The target is an HTH LytTR-type domain-containing protein from Sphingobacterium.

Target sequence: MNTILISHLFVEEGKRLRRIAVQDIRYLKAAGDYTVIYLDKGEFVSSSGIGSIERKLDPSRFMRVHRSFIVNLEHIDACHRDIGRLYLIMKNGQQIGVGKRYMHQIKSLIL

Starting antibody Fv, with its heavy (H:) and light (L:) chains each numbered sequentially: VH: QVQLVQSGAEVKKPGASVKVSCKAFGYSLTSGSIHWVRQAPGQGLEWVGWIYPRQNIANYAQKFQGRVTMTRDTSISTAYMELSRLRSDDTAVYYCARLDYNLDALDIWGQGTMVTVSS VL: DIQMTQSPSSVSASVGDRVTIACRASESIGMILNWYQQRPGKAPQLLIYATSRLASGVPSRFSGSGSGTDFTLTINSLQPEDFATYYCQQNFDGRLTFGGGTKLEIK

In silico complex, binder last:
Amino acid sequence: MNTILISHLFVEEGKRLRRIAVQDIRYLKAAGDYTVIYLDKGEFVSSSGIGSIERKLDPSRFMRVHRSFIVNLEHIDACHRDIGRLYLIMKNGQQIGVGKRYMHQIKSLIL
Amino acid sequence: QVQLVQSGAEVKKPGASVKVSCKAFGYSLTSGSIHWVRQAPGQGLEWVGWIYPRQNIANYAQKFQGRVTMTRDTSISTAYMELSRLRSDDTAVYYCARLDYNLDALDIWGQGTMVTVSS
Amino acid sequence: DIQMTQSPSSVSASVGDRVTIACRASESIGMILNWYQQRPGKAPQLLIYATSRLASGVPSRFSGSGSGTDFTLTINSLQPEDFATYYCQQNFDGRLTFGGGTKLEIK
């Protein structure tokens, strides 16, 4: 009941912090030691690891679907099953494979 | 109309440095990342690194750590790659390319800059 | 880093032939696999992204498939302009690697 919904996050941009709206985040992707945050209108890089960022995101809105991917559930269009595989189709048409160890989370959303 | 235009060919001696420029037209350089890829004569494509011009953050392939620096000047929509302590095996065409974040792919490539390192 | 292995390294074919090029990743990359076409003396051009999606302006005779570690590029009914070198490329972890290339030559 006392869950605080975070609507905005900050990313470092030189000497300042740039505010980004959580609702604009489509997904996050690991990039070496960095995490890239993909928005509707561009992208930002964070020096935080993807696991650290996962802990700051609302789990009702974001889901870790791969060791390298966190998706915003509101930006998913479809989930496709193939034999032994799951992948997400994002609203912009992008496809993200679901990691083997993460399939249970997606399967729990299937009615 | 979207394009990347690179600086001209360079001939260098071993031990020197080279700085290649990549000017963006028809889109905002700060909207995403620029990748640098090289191709030695008769060889395949080799990733050198990326820069995020808005944040001025760069990441390099391990092979180039300590020898490559990627910078930009957003006021003239230009990215740069500087490679130092050149060797003959750095002879290659150096490309800049835009990563389109919707495609997650290099959709626009510069024309390439031939860098020749010879004694 | 994720190693990308292409086969064959070269292939001779005739106009009208069907050609299949394989690309294998050293670990699973999901579906984050792109293909580029490079004509002699030119920069590479994006051909296919996300394993199977054609880039703008690419003819439907090109197709891509696969997932995980094993991917293919297929060219149906080769045209004279298709004789080029083809590269696969992964961007799964933000540290891009390319396959070694496949040179497609006219027989």

Every structure and binding outcome here comes from prediction, not measurement.

## Variant 1: H:G32N

H:G32, in CDR-H1, only grazes target E43. By the model's reckoning, the H:G32N variant is a weaker binder than the starting design, which remains the running best. No reliable pose emerges. Glycine fits tight spaces and unusual backbone shapes, so asparagine may crowd or distort the loop.

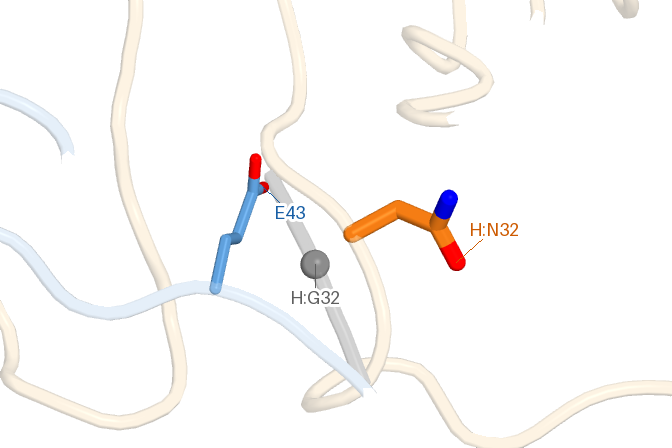
H:G32N beside target E43, with the old residue in gray, the new one in orange and the target in blue. Dashes in these pictures mark polar contacts in a single prediction; the description keeps to bonds found in a majority of the models.

## Variant 2: H:Y52N

The ring of H:Y52, in CDR-H2, lies against target V36, E43 and V45. H:Y52N is likely to be highly detrimental to binding relative to the running best, and is dropped. The model cannot place this variant with confidence. A small polar amide is probably a poor substitute for a ring covering hydrophobic valines.

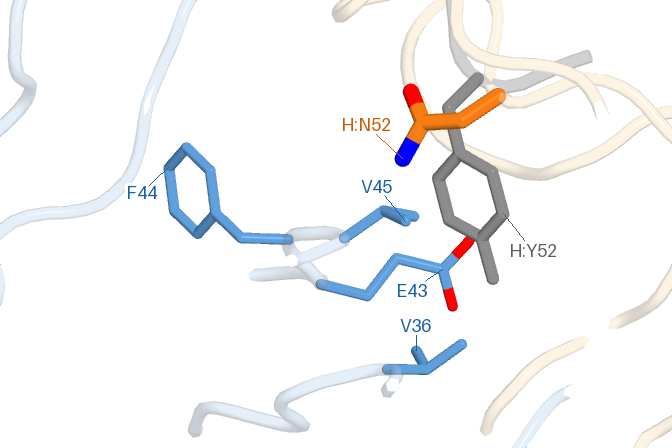
H:Y52N with target V36, E43, F44 and V45.

## Variant 3: H:S31R and H:N102Y

H:S31, in CDR-H1, brushes target G42 and E43, while H:N102, in CDR-H3, hydrogen-bonds to target R26 and N92. Computationally, the binder carrying H:S31R and H:N102Y binds comparably to the running best, so neither is kept. The arginine finds no lasting partner, and the tyrosine rests against target R26. That packing may make up for the lost hydrogen bonds.

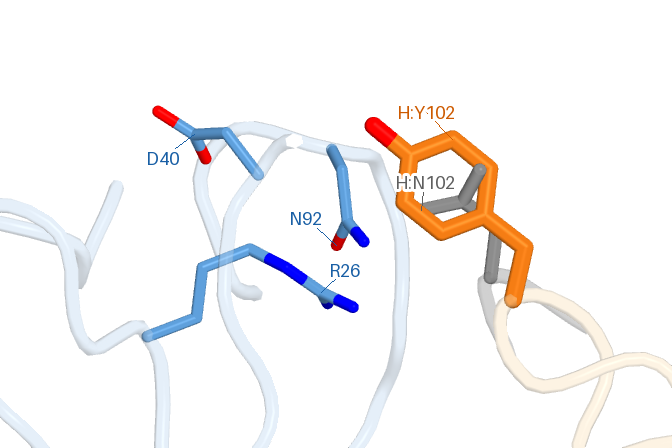
H:N102Y with target R26, D40 and N92.

## Variant 4: H:Y52G and H:N102D

This pair removes the H:Y52 ring from target V36, E43 and V45, and puts an acid where H:N102 bonds to target R26 and N92. Predicted affinity falls sharply relative to the running best, and both are discarded. There is no dependable pose to inspect. Losing the ring could suffice, as in variant 2, but the aspartate's share is unknown.

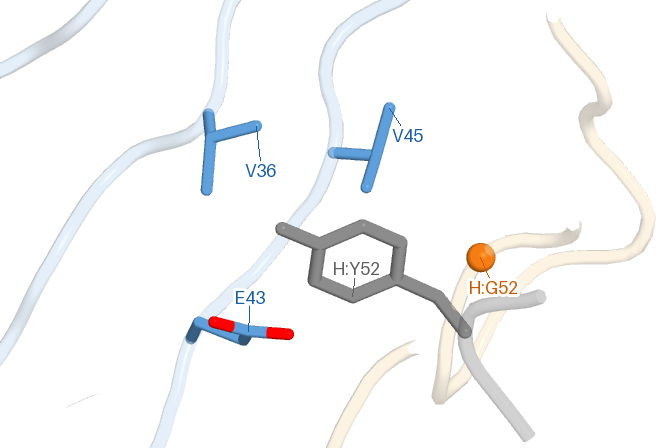
H:Y52G with target V36, E43 and V45.

## Variant 5: L:F92L

L:F92, in CDR-L3, sits against target H66, S68 and F69. For binding to the target, L:F92L is predicted to be beneficial, and it enters the running best. Leucine keeps target H66 and S68 but leaves F69, while H:N102 gains a backbone hydrogen bond to target Q94. A smaller hydrophobic side chain may let the Fv settle more comfortably.

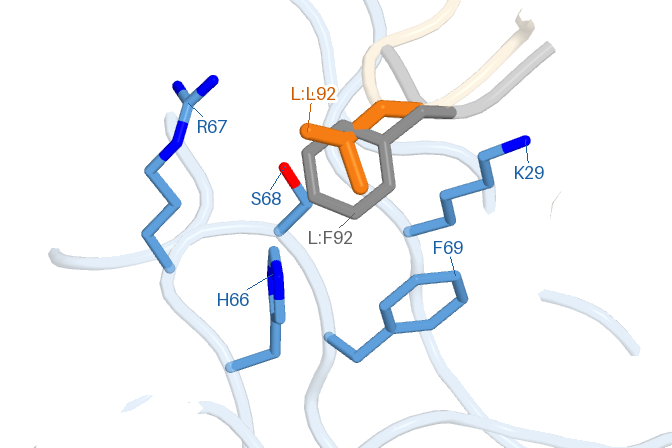
L:F92L with target H66, S68 and F69.

## Variant 6: H:Q55L and H:Y101R

H:Q55, in CDR-H2, hydrogen-bonds to the backbone of target E12 and V45. H:Y101, in CDR-H3, lies across target R26, Y38, G42 and E43 and bonds to the G42 backbone. Assessed in the model, the double mutant badly underperforms the running best and is rejected. Its pose is uncertain. Leucine cannot make glutamine's side-chain hydrogen bonds, and arginine replaces a ring with a positive charge near target R26, so either could be responsible.

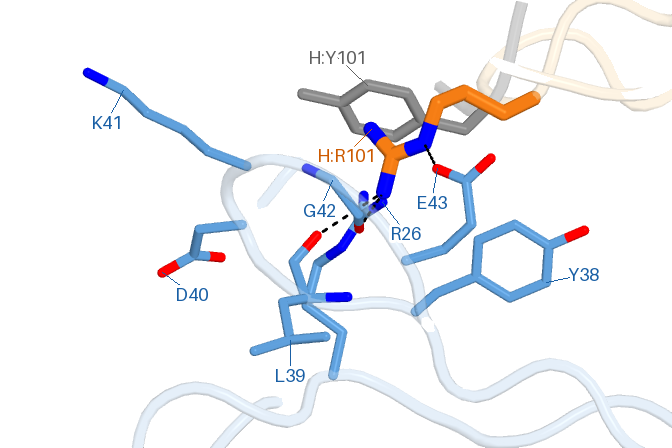
H:Y101R with target R26, Y38, G42 and E43.

## Variant 7: L:L92Q and L:D93W

In CDR-L3, L:L92 touches target H66 and S68, and L:D93 bonds backbone to backbone with target A31 and G32. By the model's reckoning, this variant is a much weaker binder than the running best, which stands. No convincing complex is predicted. A bulky tryptophan might upset the close backbone pairing, though its effect cannot be separated from that of the glutamine.

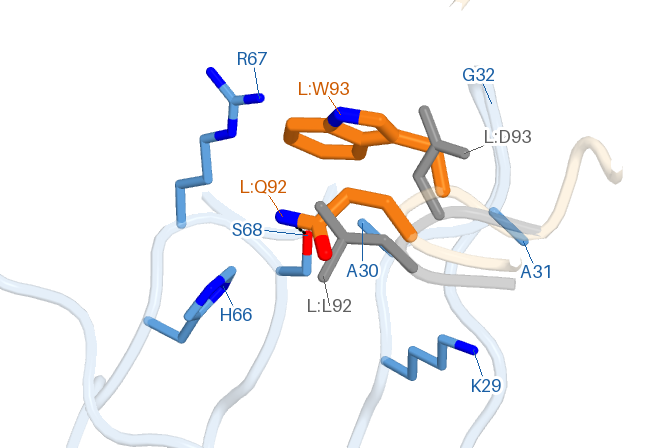
L:L92Q and L:D93W with target A31, G32, H66 and S68.

## Variant 8: H:Y101H and L:D93G

Here a smaller ring replaces H:Y101 over target R26, Y38, G42 and E43, and L:D93 loses its side chain beside target A31 and G32. The pair is likely neutral for binding relative to the running best, and is not adopted.

Histidine keeps target Y38 and hydrogen-bonds to E43, perhaps offsetting lost contacts, including the H:N102 bond to target Q94. Glycine still pairs with target G32, suggesting that L:93 contributes mainly through its backbone.

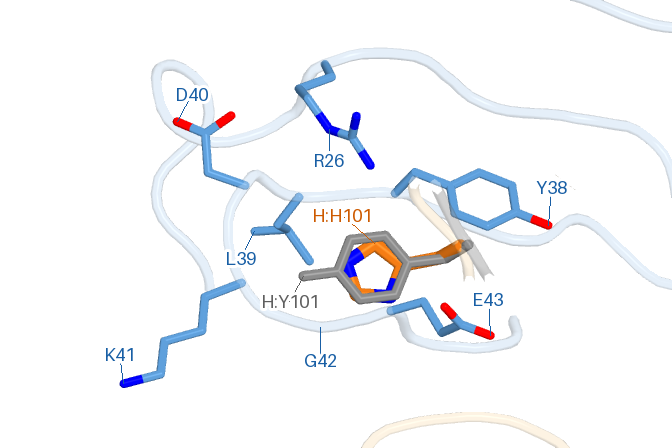
H:Y101H with target R26, Y38, G42 and E43.

## Variant 9: H:L99R and L:G30I

Neither H:L99, in CDR-H3, nor L:G30, in CDR-L1, has a consistent contact with the target. Computationally, the binder carrying H:L99R and L:G30I binds more favorably than the running best, and both are carried forward.

The arginine forms a salt bridge with target E43 and a hydrogen bond to Y38. The isoleucine nestles against target H66, F69 and G97, and H:Y101 adds a bond to the backbone of target D40. The gain plausibly comes from giving idle positions complementary chemistry, although neither mutation is tested alone.

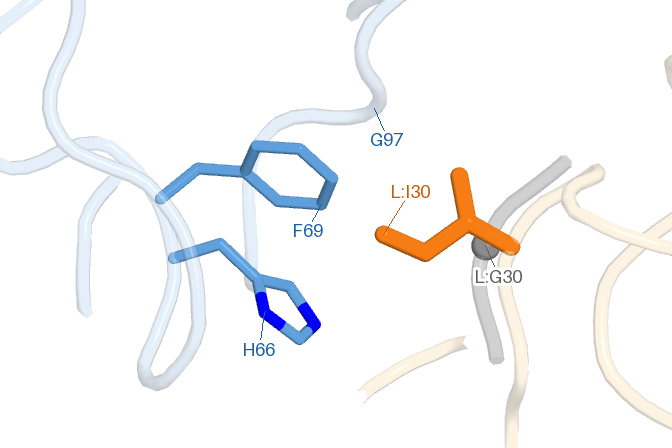
L:G30I with target H66, F69 and G97.

## Variant 10: H:R54F and L:N91Q

H:R54, in CDR-H2, leans on target E13 and F44, near the like charge of target R18. L:N91, in CDR-L3, bonds through its backbone to target K29. For this variant, predicted affinity drops steeply relative to the running best, so it is set aside.

Both new residues keep those contacts, and L:M31 reaches target Q95. However, H:Q55 loses its packing against target F44, and H:N59 leaves target Y34. The Fv may have shifted, but the contacts do not explain so large a loss.

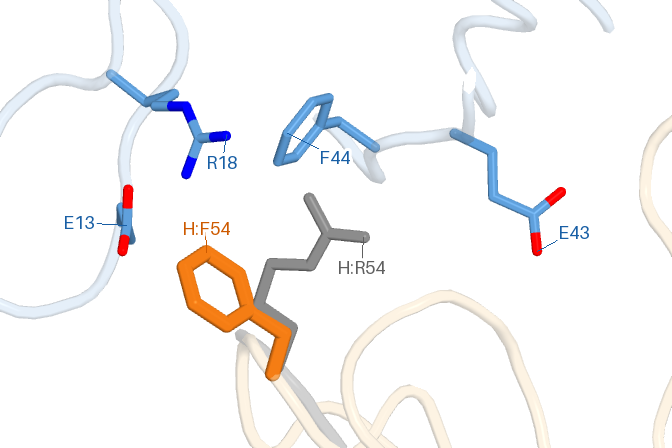
H:R54F with target E13, R18 and F44.

## Variant 11: H:Y101E and L:M31A

H:Y101 now covers target Y38 and K41 through E43, bonding to the backbone of D40 and G42. L:M31, in CDR-L1, touches target Y87. For binding to the target, H:Y101E with L:M31A is predicted to be harmful, and neither is kept.

The glutamate sits near target E43, the alanine makes no stable contact, and H:N102 loses its bond to target R26. Charge repulsion and lost packing may both contribute.

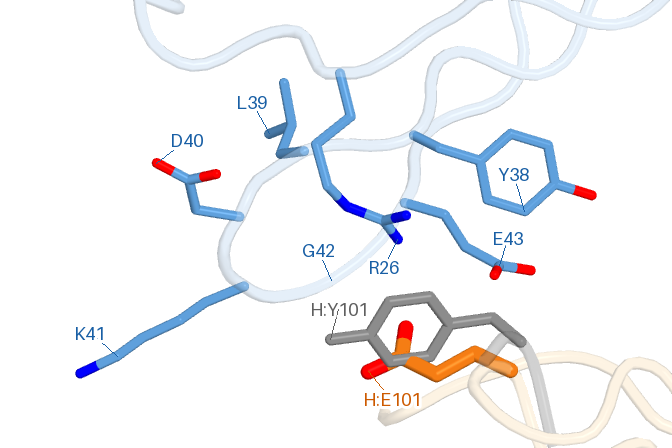
H:Y101E with target R26, Y38, G42 and E43.

## Variant 12: H:S31R

H:S31R now appears alone, at a serine that has no regular target partner in the running best. Assessed computationally, the binder performs like the running best, and serine stays. Arginine also fails to engage the target, which probably explains the indifference. H:Y101 loses its bond to the backbone of target D40 without evident cost.

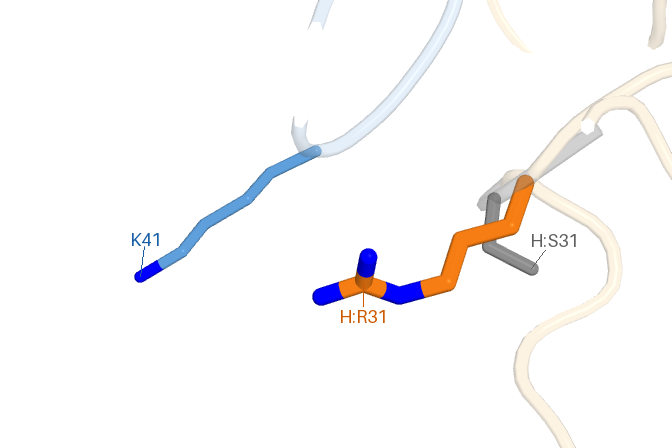
H:S31R with target K41.

## Variant 13: H:D104A and L:R95T

H:D104, in CDR-H3, forms a salt bridge with target K29, and L:R95, in CDR-L3, rests on target G32. By the model's reckoning, this variant binds far more weakly than the running best, and it is discarded.

Neither shorter side chain holds on to the target. Although L:L92 gains target F69, H:Y101, L:I30 and L:I32 lose packing against target Y38, H66 and F69, respectively. The missing salt bridge is a plausible cause, but L:R95T may matter too.

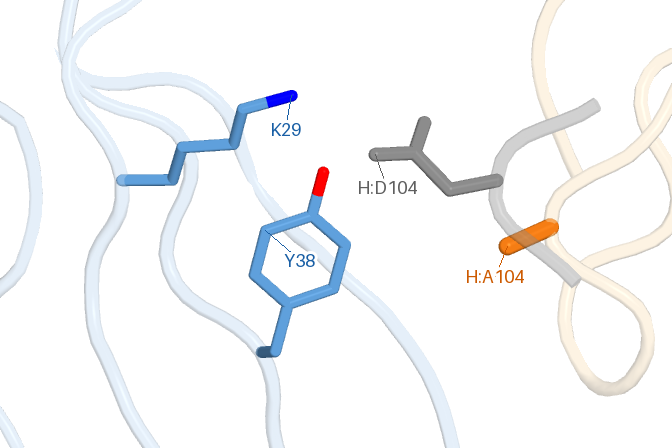
H:D104A with target K29 and Y38.

## Variant 14: H:N59L and L:L92I

H:N59, in CDR-H2, contacts target Y34, while L:L92 now contacts target H66. H:N59L with L:L92I is likely neutral for binding, leaving the running best unchanged. Both contacts survive, and the isoleucine adds target F69 and a backbone hydrogen bond to target S68. These similarly sized replacements seem to do the same job, and extra contacts need not improve the prediction.

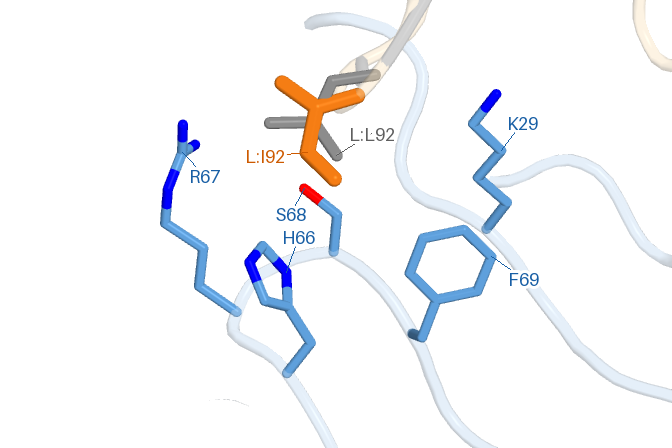
L:L92I with target H66, S68 and F69.

## Variant 15: H:W50L and L:L92H

H:W50, in CDR-H2, presses against target Y34, and L:L92 against target H66. Computationally, the binder carrying H:W50L and L:L92H binds much less favorably than the running best, and both are dropped.

The leucine falls out of contact, and the histidine merely skims target R67. Some packing appears elsewhere, but H:Y52, H:N59 and H:Y101 lose target V36, Y34 and Y38, respectively. The large tryptophan may help seat its neighbors, though the histidine could share the blame.

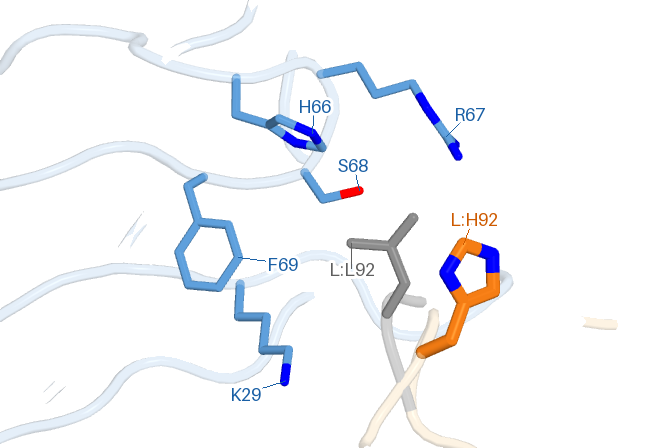
L:L92H with target H66, R67, S68 and F69.

## Variant 16: L:M31N and L:I32Q

These mutations put amides in CDR-L1, where L:M31 touches target Y87 and L:I32 touches target F69. For this variant, predicted affinity rises, and it becomes the running best.

Glutamine preserves the packing against target F69 and adds a hydrogen bond to K29. Asparagine only lightly meets target Y87, Q95 and G97, while H:D104 gains a bond to target Y38. The richer polar network is a likely reason, but the two mutations' contributions are not separated.

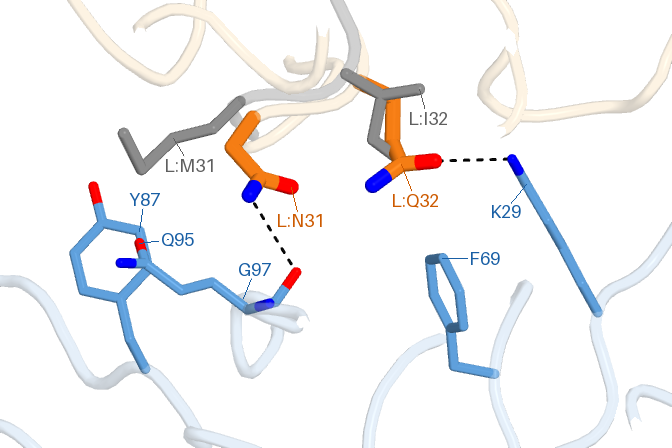
L:M31N and L:I32Q with target K29, F69, Y87, Q95 and G97.

## Variant 17: H:R54L

H:R54 still lies on target E13 and F44, close to R18. For binding to the target, H:R54L is predicted to be inconsequential, so arginine remains. Leucine keeps the packing and removes the like-charge pairing, which suggests that the charge matters little here. The loss in variant 10 may therefore reflect phenylalanine's shape or L:N91Q.

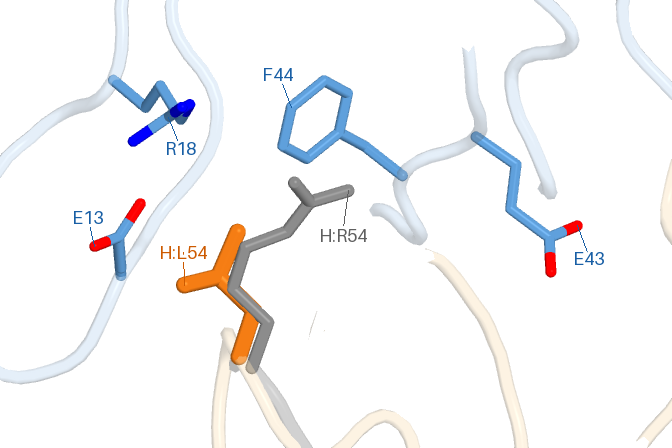
H:R54L with target E13, R18 and F44.

## Variant 18: H:Y101D and L:L92Q

H:Y101 spans target Y38 and the stretch from D40 to E43, and L:L92 meets target H66. Assessed in the model, this variant underperforms the running best and is not kept.

The aspartate retains target Y38 and forms a salt bridge with R26, while the glutamine hydrogen-bonds to target H66 and, through its backbone, S68. However, the aspartate also lies near target E43, which loses its salt bridge to H:R99. The bonds from H:N102 to target R26 and from H:D104 to target Y38 disappear too. As in variant 11, an acid here may unsettle the surrounding polar contacts.

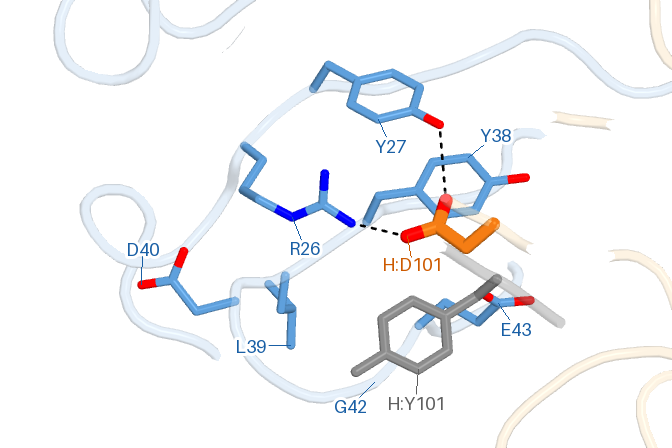
H:Y101D with target R26, Y38 and E43.

## The best design

Variant 16 is the best overall, and is predicted to bind far better than the start. It carries H:L99R, L:G30I, L:M31N, L:I32Q and L:F92L, and its interface is modelled with moderate confidence.

Final sequence: VH: QVQLVQSGAEVKKPGASVKVSCKAFGYSLTSGSIHWVRQAPGQGLEWVGWIYPRQNIANYAQKFQGRVTMTRDTSISTAYMELSRLRSDDTAVYYCARRDYNLDALDIWGQGTMVTVSS VL: DIQMTQSPSSVSASVGDRVTIACRASESIINQLNWYQQRPGKAPQLLIYATSRLASGVPSRFSGSGSGTDFTLTINSLQPEDFATYYCQQNLDGRLTFGGGTKLEIK

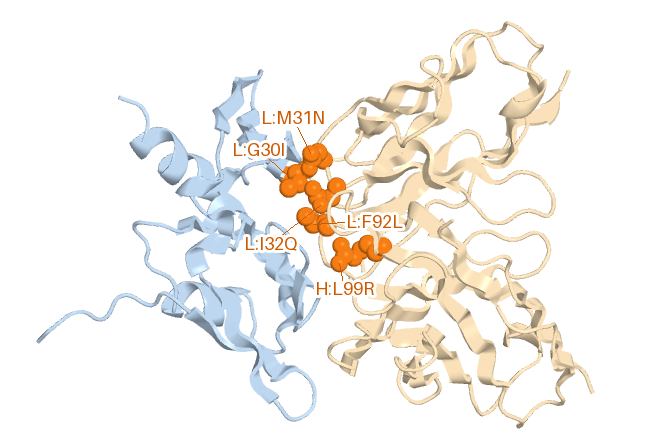
The final complex, with the target in pale blue, the binder in pale orange and the side chains that differ from the start as orange spheres.

## What this target wants

The predictions favor large aromatic side chains over the target strands bearing Y34, V36 and V45. The evidence is clearest for H:Y52, while H:W50 is changed only in a pair. Beside them, H:Q55 offers an amide to the target backbone.

Around target E43, Y38 and K29, the favored design supplies complementary charges and hydrogen bonds through H:R99, H:D104 and L:Q32. A ring suits H:101, with tyrosine retained and histidine apparently tolerated. Near target H66 and F69, the predictions prefer medium-sized aliphatic residues: isoleucine at L:30, and leucine or isoleucine at L:92.

They argue against asparagine at H:32, against shrinking H:Y52 and, on evidence from paired mutations, against charged residues at H:101, great bulk at L:93, or removing H:W50 or the H:D104 salt bridge. Arginine at H:31 and leucine at H:54 bring no predicted benefit. Overall, the predictions favor adding well-matched contacts while leaving the aromatic packing and salt bridges intact.